# Designing a nanobody against a bacterial serine protease

Target, a bacterial serine protease: MSRLPPLLLLCLLPFASAAAEADKPSRADLQRVLERHGRSVVHVKGPRNAGPGVFVGSAGQVLTSVTPVGASFTGLNAATVEHDGKTLPARVVMASQDLQVAVLAAPDGAYPAAPVKVLRDGDSLDGRWLVGVLPAKKGQPARPVPARARAAQPPFYDVPLALPAGSPVFDAEGRLVAVVVKKHRRGCRVLPLSAVKVELASVDMP

Starting nanobody (numbered sequentially, like the target): QVQLQESGGGLVQAGGSLRLSCAASGNISSFVWMGWYRQAPGKEREFVAAIFSTGNTDYADSVKGRFTISRDNAKNTVYLQMNSLKPEDTAVYYCASSGEEYWGQGTQVTVSS

Computed backbone of the complex, before any changes:
Amino acid sequence: MSRLPPLLLLCLLPFASAAAEADKPSRADLQRVLERHGRSVVHVKGPRNAGPGVFVGSAGQVLTSVTPVGASFTGLNAATVEHDGKTLPARVVMASQDLQVAVLAAPDGAYPAAPVKVLRDGDSLDGRWLVGVLPAKKGQPARPVPARARAAQPPFYDVPLALPAGSPVFDAEGRLVAVVVKKHRRGCRVLPLSAVKVELASVDMP
Amino acid sequence: QVQLQESGGGLVQAGGSLRLSCAASGNISSFVWMGWYRQAPGKEREFVAAIFSTGNTDYADSVKGRFTISRDNAKNTVYLQMNSLKPEDTAVYYCASSGEEYWGQGTQVTVSS
């Protein structure tokens, strides 16, 4: 019986639901993310581990988790980046165990990248619709999926999509906004680009 | 394509030593890294050691202090010197490089107690 106090429950629901529905990615938004993901995602491989990464800017910077690379190899060509059938050496520009991310540099060139979104001071991803891309598997193509971020231990957010560490995460406008730092059984933890703004600025960003 | 061939495995008593070789058909100095991996029956393949083009090395905690990876660019060969061997080191050992996703037959190492 308490399951049907419809007037009071409906009043509470519209406030939260209206904000969420207003920002929800459209089907066109999801397809844009899928296309940008497909162009910008890379496979990062070190001797211990491998995982996805993403081009940040067109000059060859790659953002990934620390999982494929070791923090003790900063300044070295300690990984490779595979994109579009090509395998390139990648220099470890920085790695942060605290933030669980690494920045790599591919050789000089022009690389496909999605537009980026760096949150301003005071902005938050909490409650925002983000878009992740589930990897292709078992004859199923890669699939864009919307999910709402929830604040976690700062500066991190949790997303209810089980994405591999190093995966890019986009906003509804198809801008790269975060990277996955840890996969959980039912979701993942992500780091917004704003949390590495200083480190990204010290690397030649477009 | 550079071909990789493992050799030097065998049967050895605990506390003994073996040296594995990974011979390459081409110039190994062009790889970002080369490494050794192992797989025991019923277990997943695990990292053992790596050597980078700079000469830096990395080791799994379980072998650190006992195993040494090295290379000879003139012979296009990477070595794994395994000392103080334990029964837990029993596995098929594989060589790999940054440029190839090839897992050949490997070389068997068996450490008896």

All structures and binding outcomes here are computed predictions, not laboratory measurements.

## Variant 1

Problem: What does A50I, in the binder's CDR2, do to the starting design?

Solution: It is predicted to diminish binding sharply. A50 rests against target P47, and with isoleucine no reliable complex emerges. The branched side chain probably needs more room than the proline leaves.

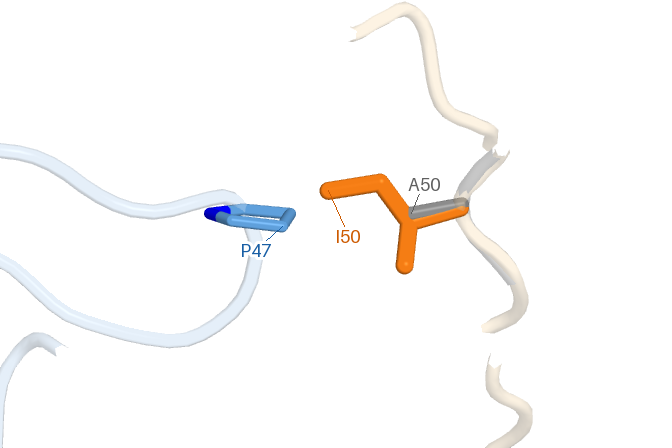
A50I is overlaid on the earlier pose near target P47, with the old side chain gray, the new one orange and the target blue. Dashes in these pictures mark polar contacts in a single prediction; a bond that most other predictions lack is treated as absent in the text.

## Variant 2

Problem: How does the binder fare with F52Y in CDR2 and E101P in CDR3?

Solution: The calculation disfavors the pair. F52 lies against target P47, F73 and A78, whereas tyrosine keeps only P47, although binder T54 gains contact with target L76. Proline loses E101's faint contact with target K45. The added hydroxyl may suit this nonpolar patch poorly, but either change could be responsible.

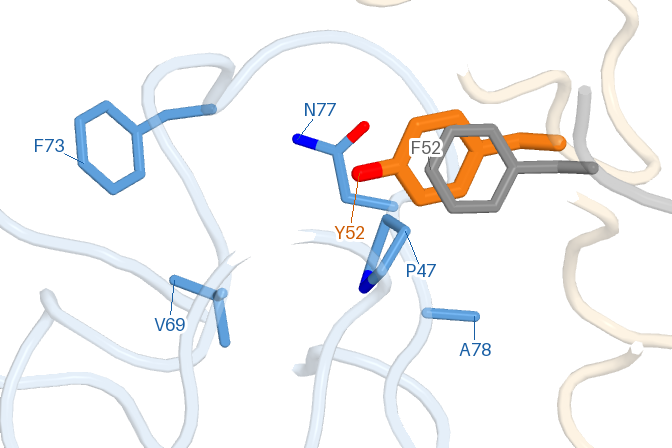
F52Y is shown with target P47, F73 and A78.

## Variant 3

Problem: What follows from S98R in CDR3?

Solution: Binding is predicted to weaken greatly. Serine grazes target K45, T80 and T87, while arginine only brushes K45. In this setting it seems to bring bulk and positive charge near a lysine without finding a partner.

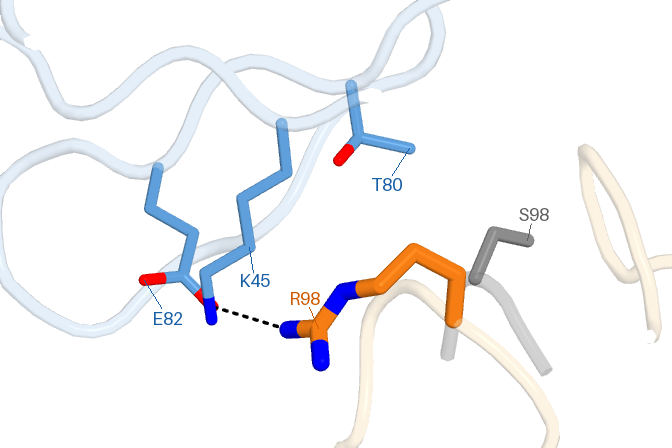
S98R is shown with target K45, T80 and E82.

## Variant 4

Problem: What happens when Y59W in CDR2 accompanies E101N?

Solution: The pair is strongly disfavored by the calculation. Y59 hydrogen-bonds to target R48 through its backbone, and E101 lightly touches target K45. The variant has no dependable pose, so the effects of a larger ring and a lost charge cannot be separated.

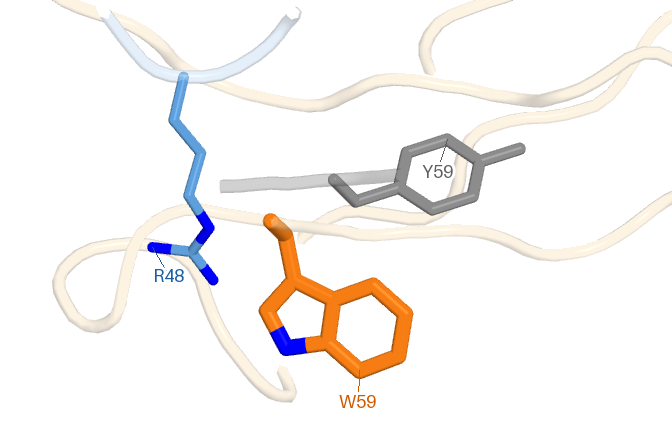
Y59W is shown with target R48.

## Variant 5

Problem: How does W33F, in CDR1, compare with the running best?

Solution: It is predicted to strengthen binding and is carried forward. Phenylalanine covers target K45, G46 and P47 just as tryptophan does, and binder S97 gains a backbone hydrogen bond to K45. The smaller ring may let the neighboring CDR3 settle closer.

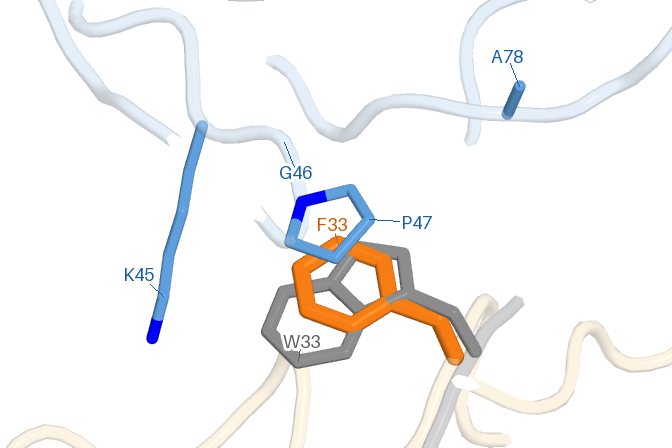
W33F is shown with target K45, G46 and P47.

## Variant 6

Problem: With F33 in place, what does E101D do?

Solution: Predicted binding is about the same, so E101 stays. Glutamate has no stable target contact here. The shorter aspartate forms a salt bridge with target K45 but also approaches target E82, and that repulsion may cancel the gain.

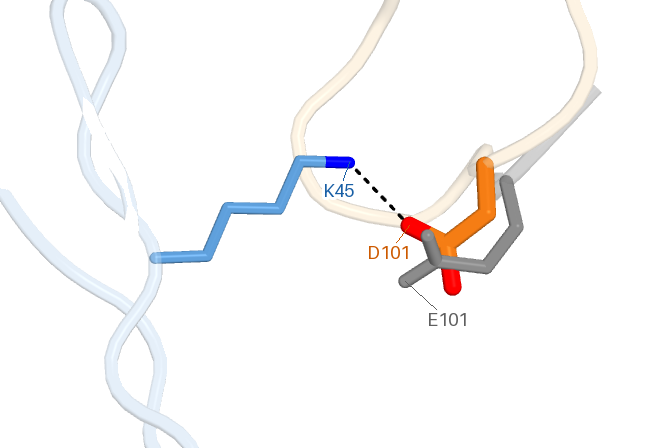
E101D is shown with target K45.

## Variant 7

Problem: What is the effect of F33K?

Solution: The calculation strongly disfavors it. The ring's contacts with target K45, G46 and P47 give way to an uncertain pose. Lysine lacks the flat face of phenylalanine or tryptophan, and its charge probably repels K45.

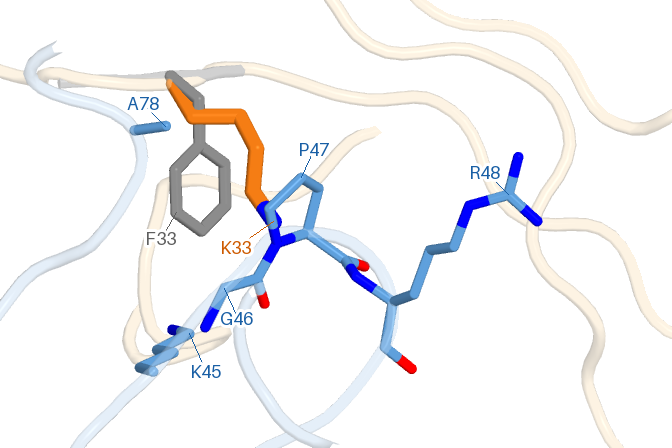
F33K is overlaid on the earlier pose near target K45, G46 and P47.

## Variant 8

Problem: How do D58E in CDR2 and S98L perform together?

Solution: They are predicted to diminish binding severely. D58 forms a salt bridge with target R48 and lies against F73, while S98 skims target K45 and T80. No credible complex remains. Either larger side chain could be disruptive, and this variant cannot say which.

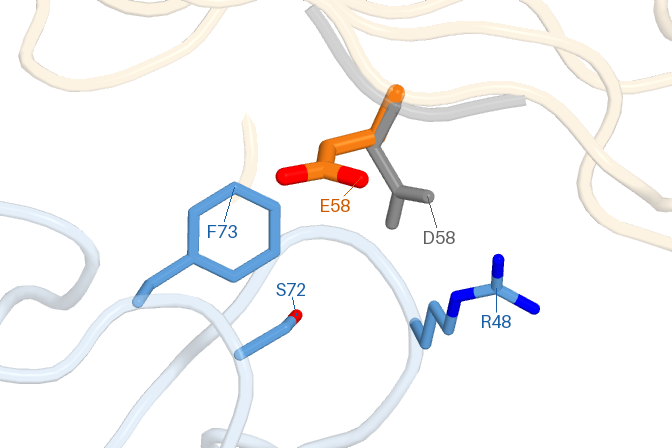
D58E is overlaid on the earlier pose near target R48, S72 and F73.

## Variant 9

Problem: What happens when F52Y is paired with E100G in CDR3?

Solution: Binding is predicted to weaken. Y52 holds target P47 and A78 but loses F73. Binder N56 leaves target L76, while binder V32 gains target N77. Glycine keeps E100's backbone hydrogen bond to target K45. Both tyrosine variants lose F73, which casts suspicion on the hydroxyl, although glycine might also loosen CDR3.

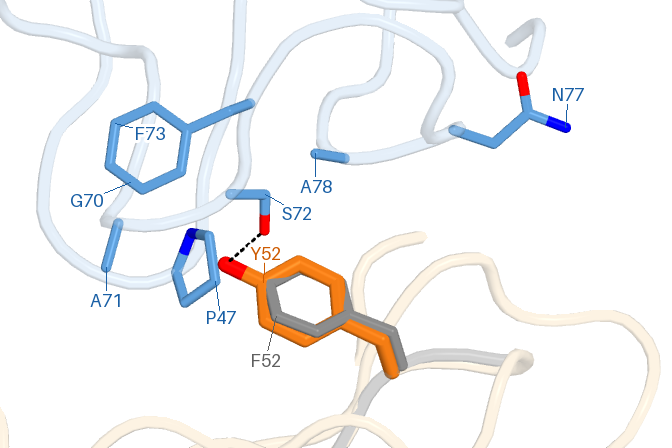
F52Y is shown with target P47, F73, N77 and A78.

## Variant 10

Problem: What comes of combining Y59T and S98R?

Solution: The pair is predicted to boost binding and joins F33 in the running best. T59 preserves the backbone hydrogen bond to target R48. Where serine only skims target K45 and T80, R98 hydrogen-bonds to the backbone of target P47 and R48 and lies along N49. Binder E101 gains a salt bridge with K45 and V32 reaches target N77, while S97 and E100 lose their backbone bonds to K45.

The same arginine is disfavored in variant 3. Its value apparently depends on F33, T59 or both, so neither new change earns sole credit.

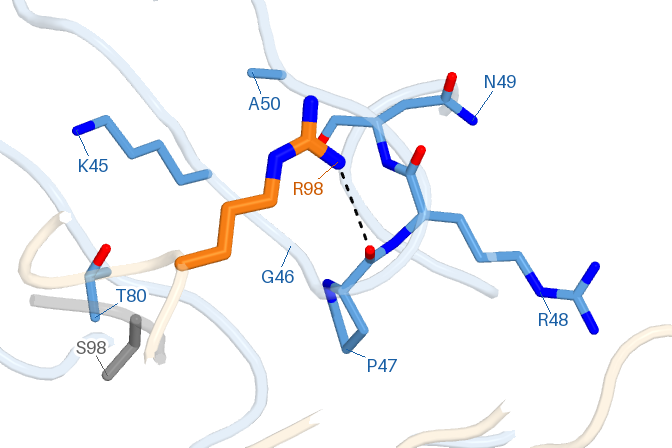
S98R is shown with target K45, P47, R48 and N49.

## Variant 11

Problem: What does T59P do to the running best?

Solution: The calculation finds little difference, and T59 is retained. Proline keeps the backbone hydrogen bond to target R48. Since proline has no amide hydrogen, the bond presumably uses the carbonyl oxygen, which both residues offer.

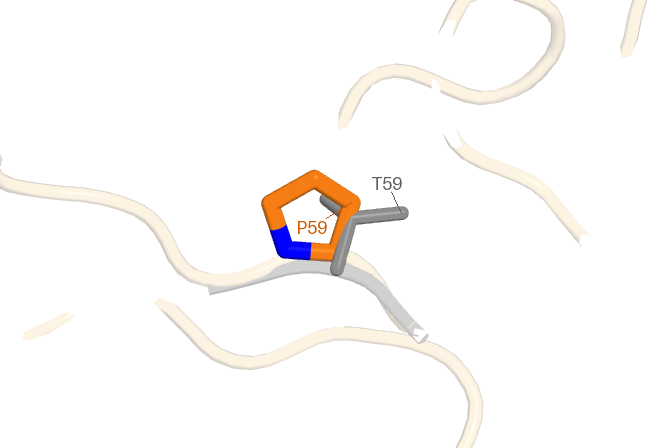
T59P is shown, with no target residue close enough to draw.

## Variant 12

Problem: How does the binder respond to T59W with R98Q?

Solution: Predicted binding weakens markedly. W59 still bonds to target R48 through its backbone. Q98, however, rests on target T80, giving up arginine's contacts with P47, R48 and N49. Its shorter reach is a plausible cause, though tryptophan may contribute.

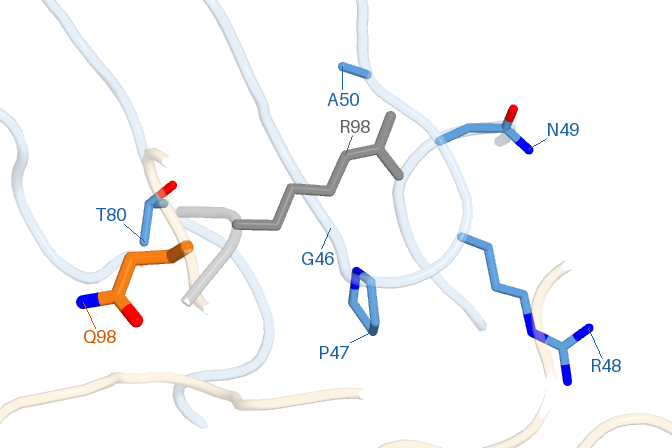
R98Q is shown with target P47, R48, N49 and T80.

## Variant 13

Problem: What is the result of D58W?

Solution: It is heavily disfavored by the calculation. Aspartate pairs with target R48 beside F73, and tryptophan yields no trustworthy pose. The ring cannot replace the salt bridge and is probably too large for the site.

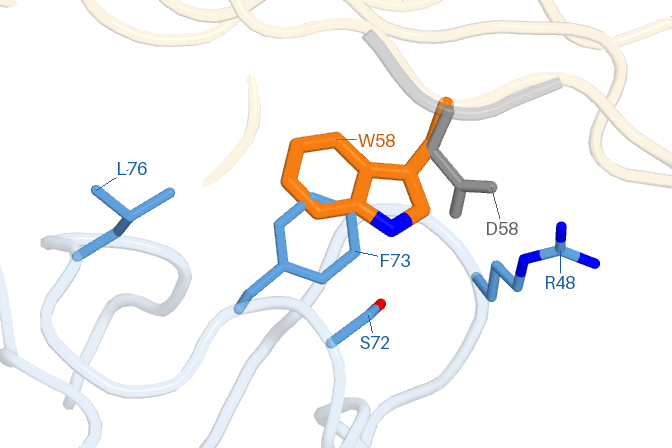
D58W is overlaid on the earlier pose near target R48 and F73.

## Variant 14

Problem: What does R98T do on its own?

Solution: It is predicted to diminish binding greatly. Threonine merely grazes target T80, abandoning P47, R48 and N49. The binder also loses V32's contact with target N77 and E101's salt bridge with K45. This single change shows that the running best depends on R98, probably for its reach and hydrogen-bond donors.

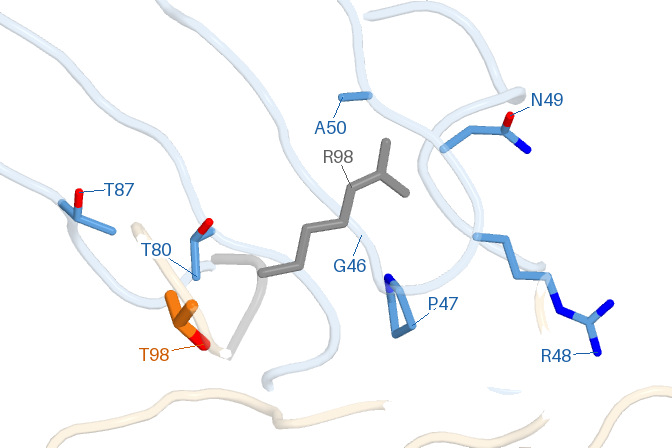
R98T is shown with target P47, R48, N49 and T80.

## Variant 15

Problem: How do F52G and N56A, both in CDR2, affect the design?

Solution: The calculation disfavors them strongly, and finds no convincing pose. F52 covers target P47, F73 and A78, whereas N56 only brushes target L76. Removing the ring is therefore the likelier cause, though it is not isolated.

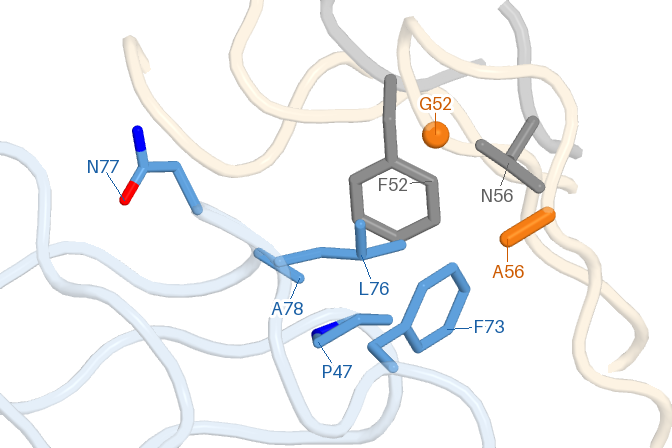
F52G and N56A are shown with target P47, F73, L76 and A78.

## Variant 16

Problem: What happens with D58E alone?

Solution: Binding is predicted to weaken drastically. Aspartate's contacts with target R48 and F73 give way to an unreliable pose, even though the charge is unchanged. One extra methylene seems enough to misplace the carboxylate, which could also account for variant 8.

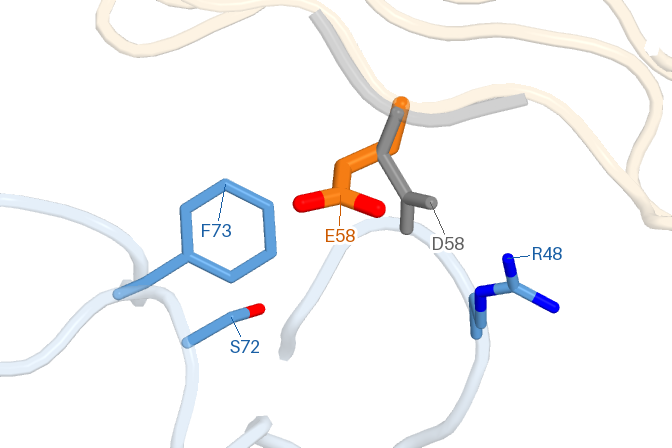
D58E is overlaid on the earlier pose near target R48, S72 and F73.

## Variant 17

Problem: What follows from F52R together with G99D in CDR3?

Solution: The pair is predicted to diminish binding steeply, leaving no well-defined complex. Arginine puts a charge where F52 meets nonpolar target P47, F73 and A78. Aspartate adds a side chain where G99's backbone bonds to target T80. Either could upset the fit.

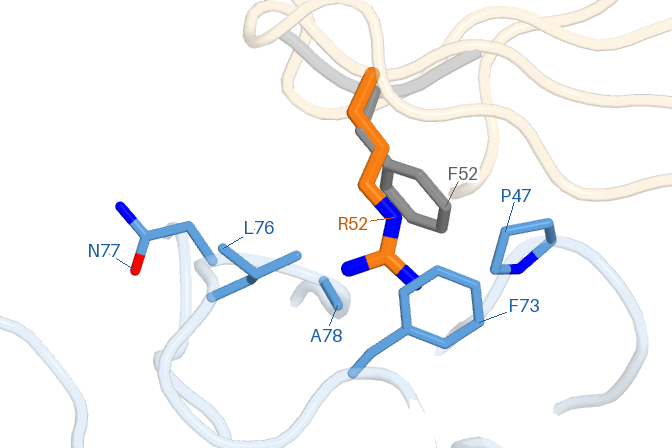
F52R is overlaid on the earlier pose near target P47, F73 and A78.

## Variant 18

Problem: How does F52H perform alongside G99R?

Solution: This variant is strongly disfavored by the calculation. H52 keeps target F73, touches L76 and hydrogen-bonds to the backbone of N77, but leaves P47 and A78. R99 leans on target T80 without glycine's backbone bond. Binder F33 gains target A78, while V32 loses N77, A78 and T80. The new contacts apparently cannot offset these losses, which neither change can be singled out for.

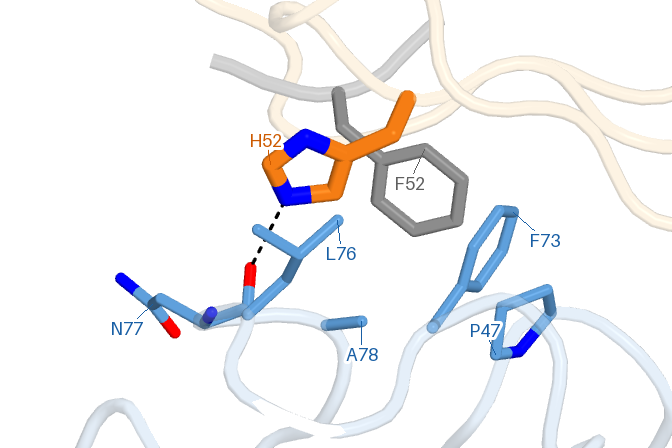
F52H is shown with target P47, F73, L76, N77 and A78.

## The final design

The best design overall is variant 10, carrying W33F, Y59T and S98R. It is predicted to bind far more strongly than the start, with a confidently modelled interface.

Final sequence: QVQLQESGGGLVQAGGSLRLSCAASGNISSFVFMGWYRQAPGKEREFVAAIFSTGNTDTADSVKGRFTISRDNAKNTVYLQMNSLKPEDTAVYYCASRGEEYWGQGTQVTVSS

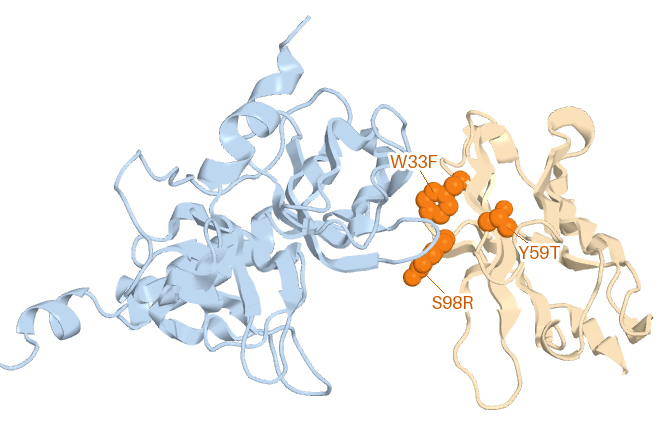
The final complex has the target in pale blue, the binder in pale orange and the changed side chains as orange spheres.

## What this target wants

The predictions favor a close, largely aromatic surround for target P47, built from binder F33, Y37, F47, A50 and F52. Phenylalanine is preferred to tryptophan at 33, and alanine to isoleucine at 50. Every replacement of F52 is disfavored, though each comes with a second change. Nearby, binder V32 covers target N77, A78, T80 and P89.

The polar contacts appear to need precise reach. The calculation favors aspartate at binder position 58 for target R48, and arginine at 98 for the backbone of target P47 and R48, the latter only as seen alongside F33 and T59. Position 59 acts through its backbone and accepts threonine or proline. Binder G99 bonds to target T80 through its backbone, and E101 pairs with target K45, although a salt bridge there does not by itself ensure a predicted gain.

The predictions argue against lysine at 33, added bulk at 50, glutamate or tryptophan at 58, and shortening R98. More tentatively, they discourage polar or tiny residues at 52, tryptophan at 59 and charged side chains at 99.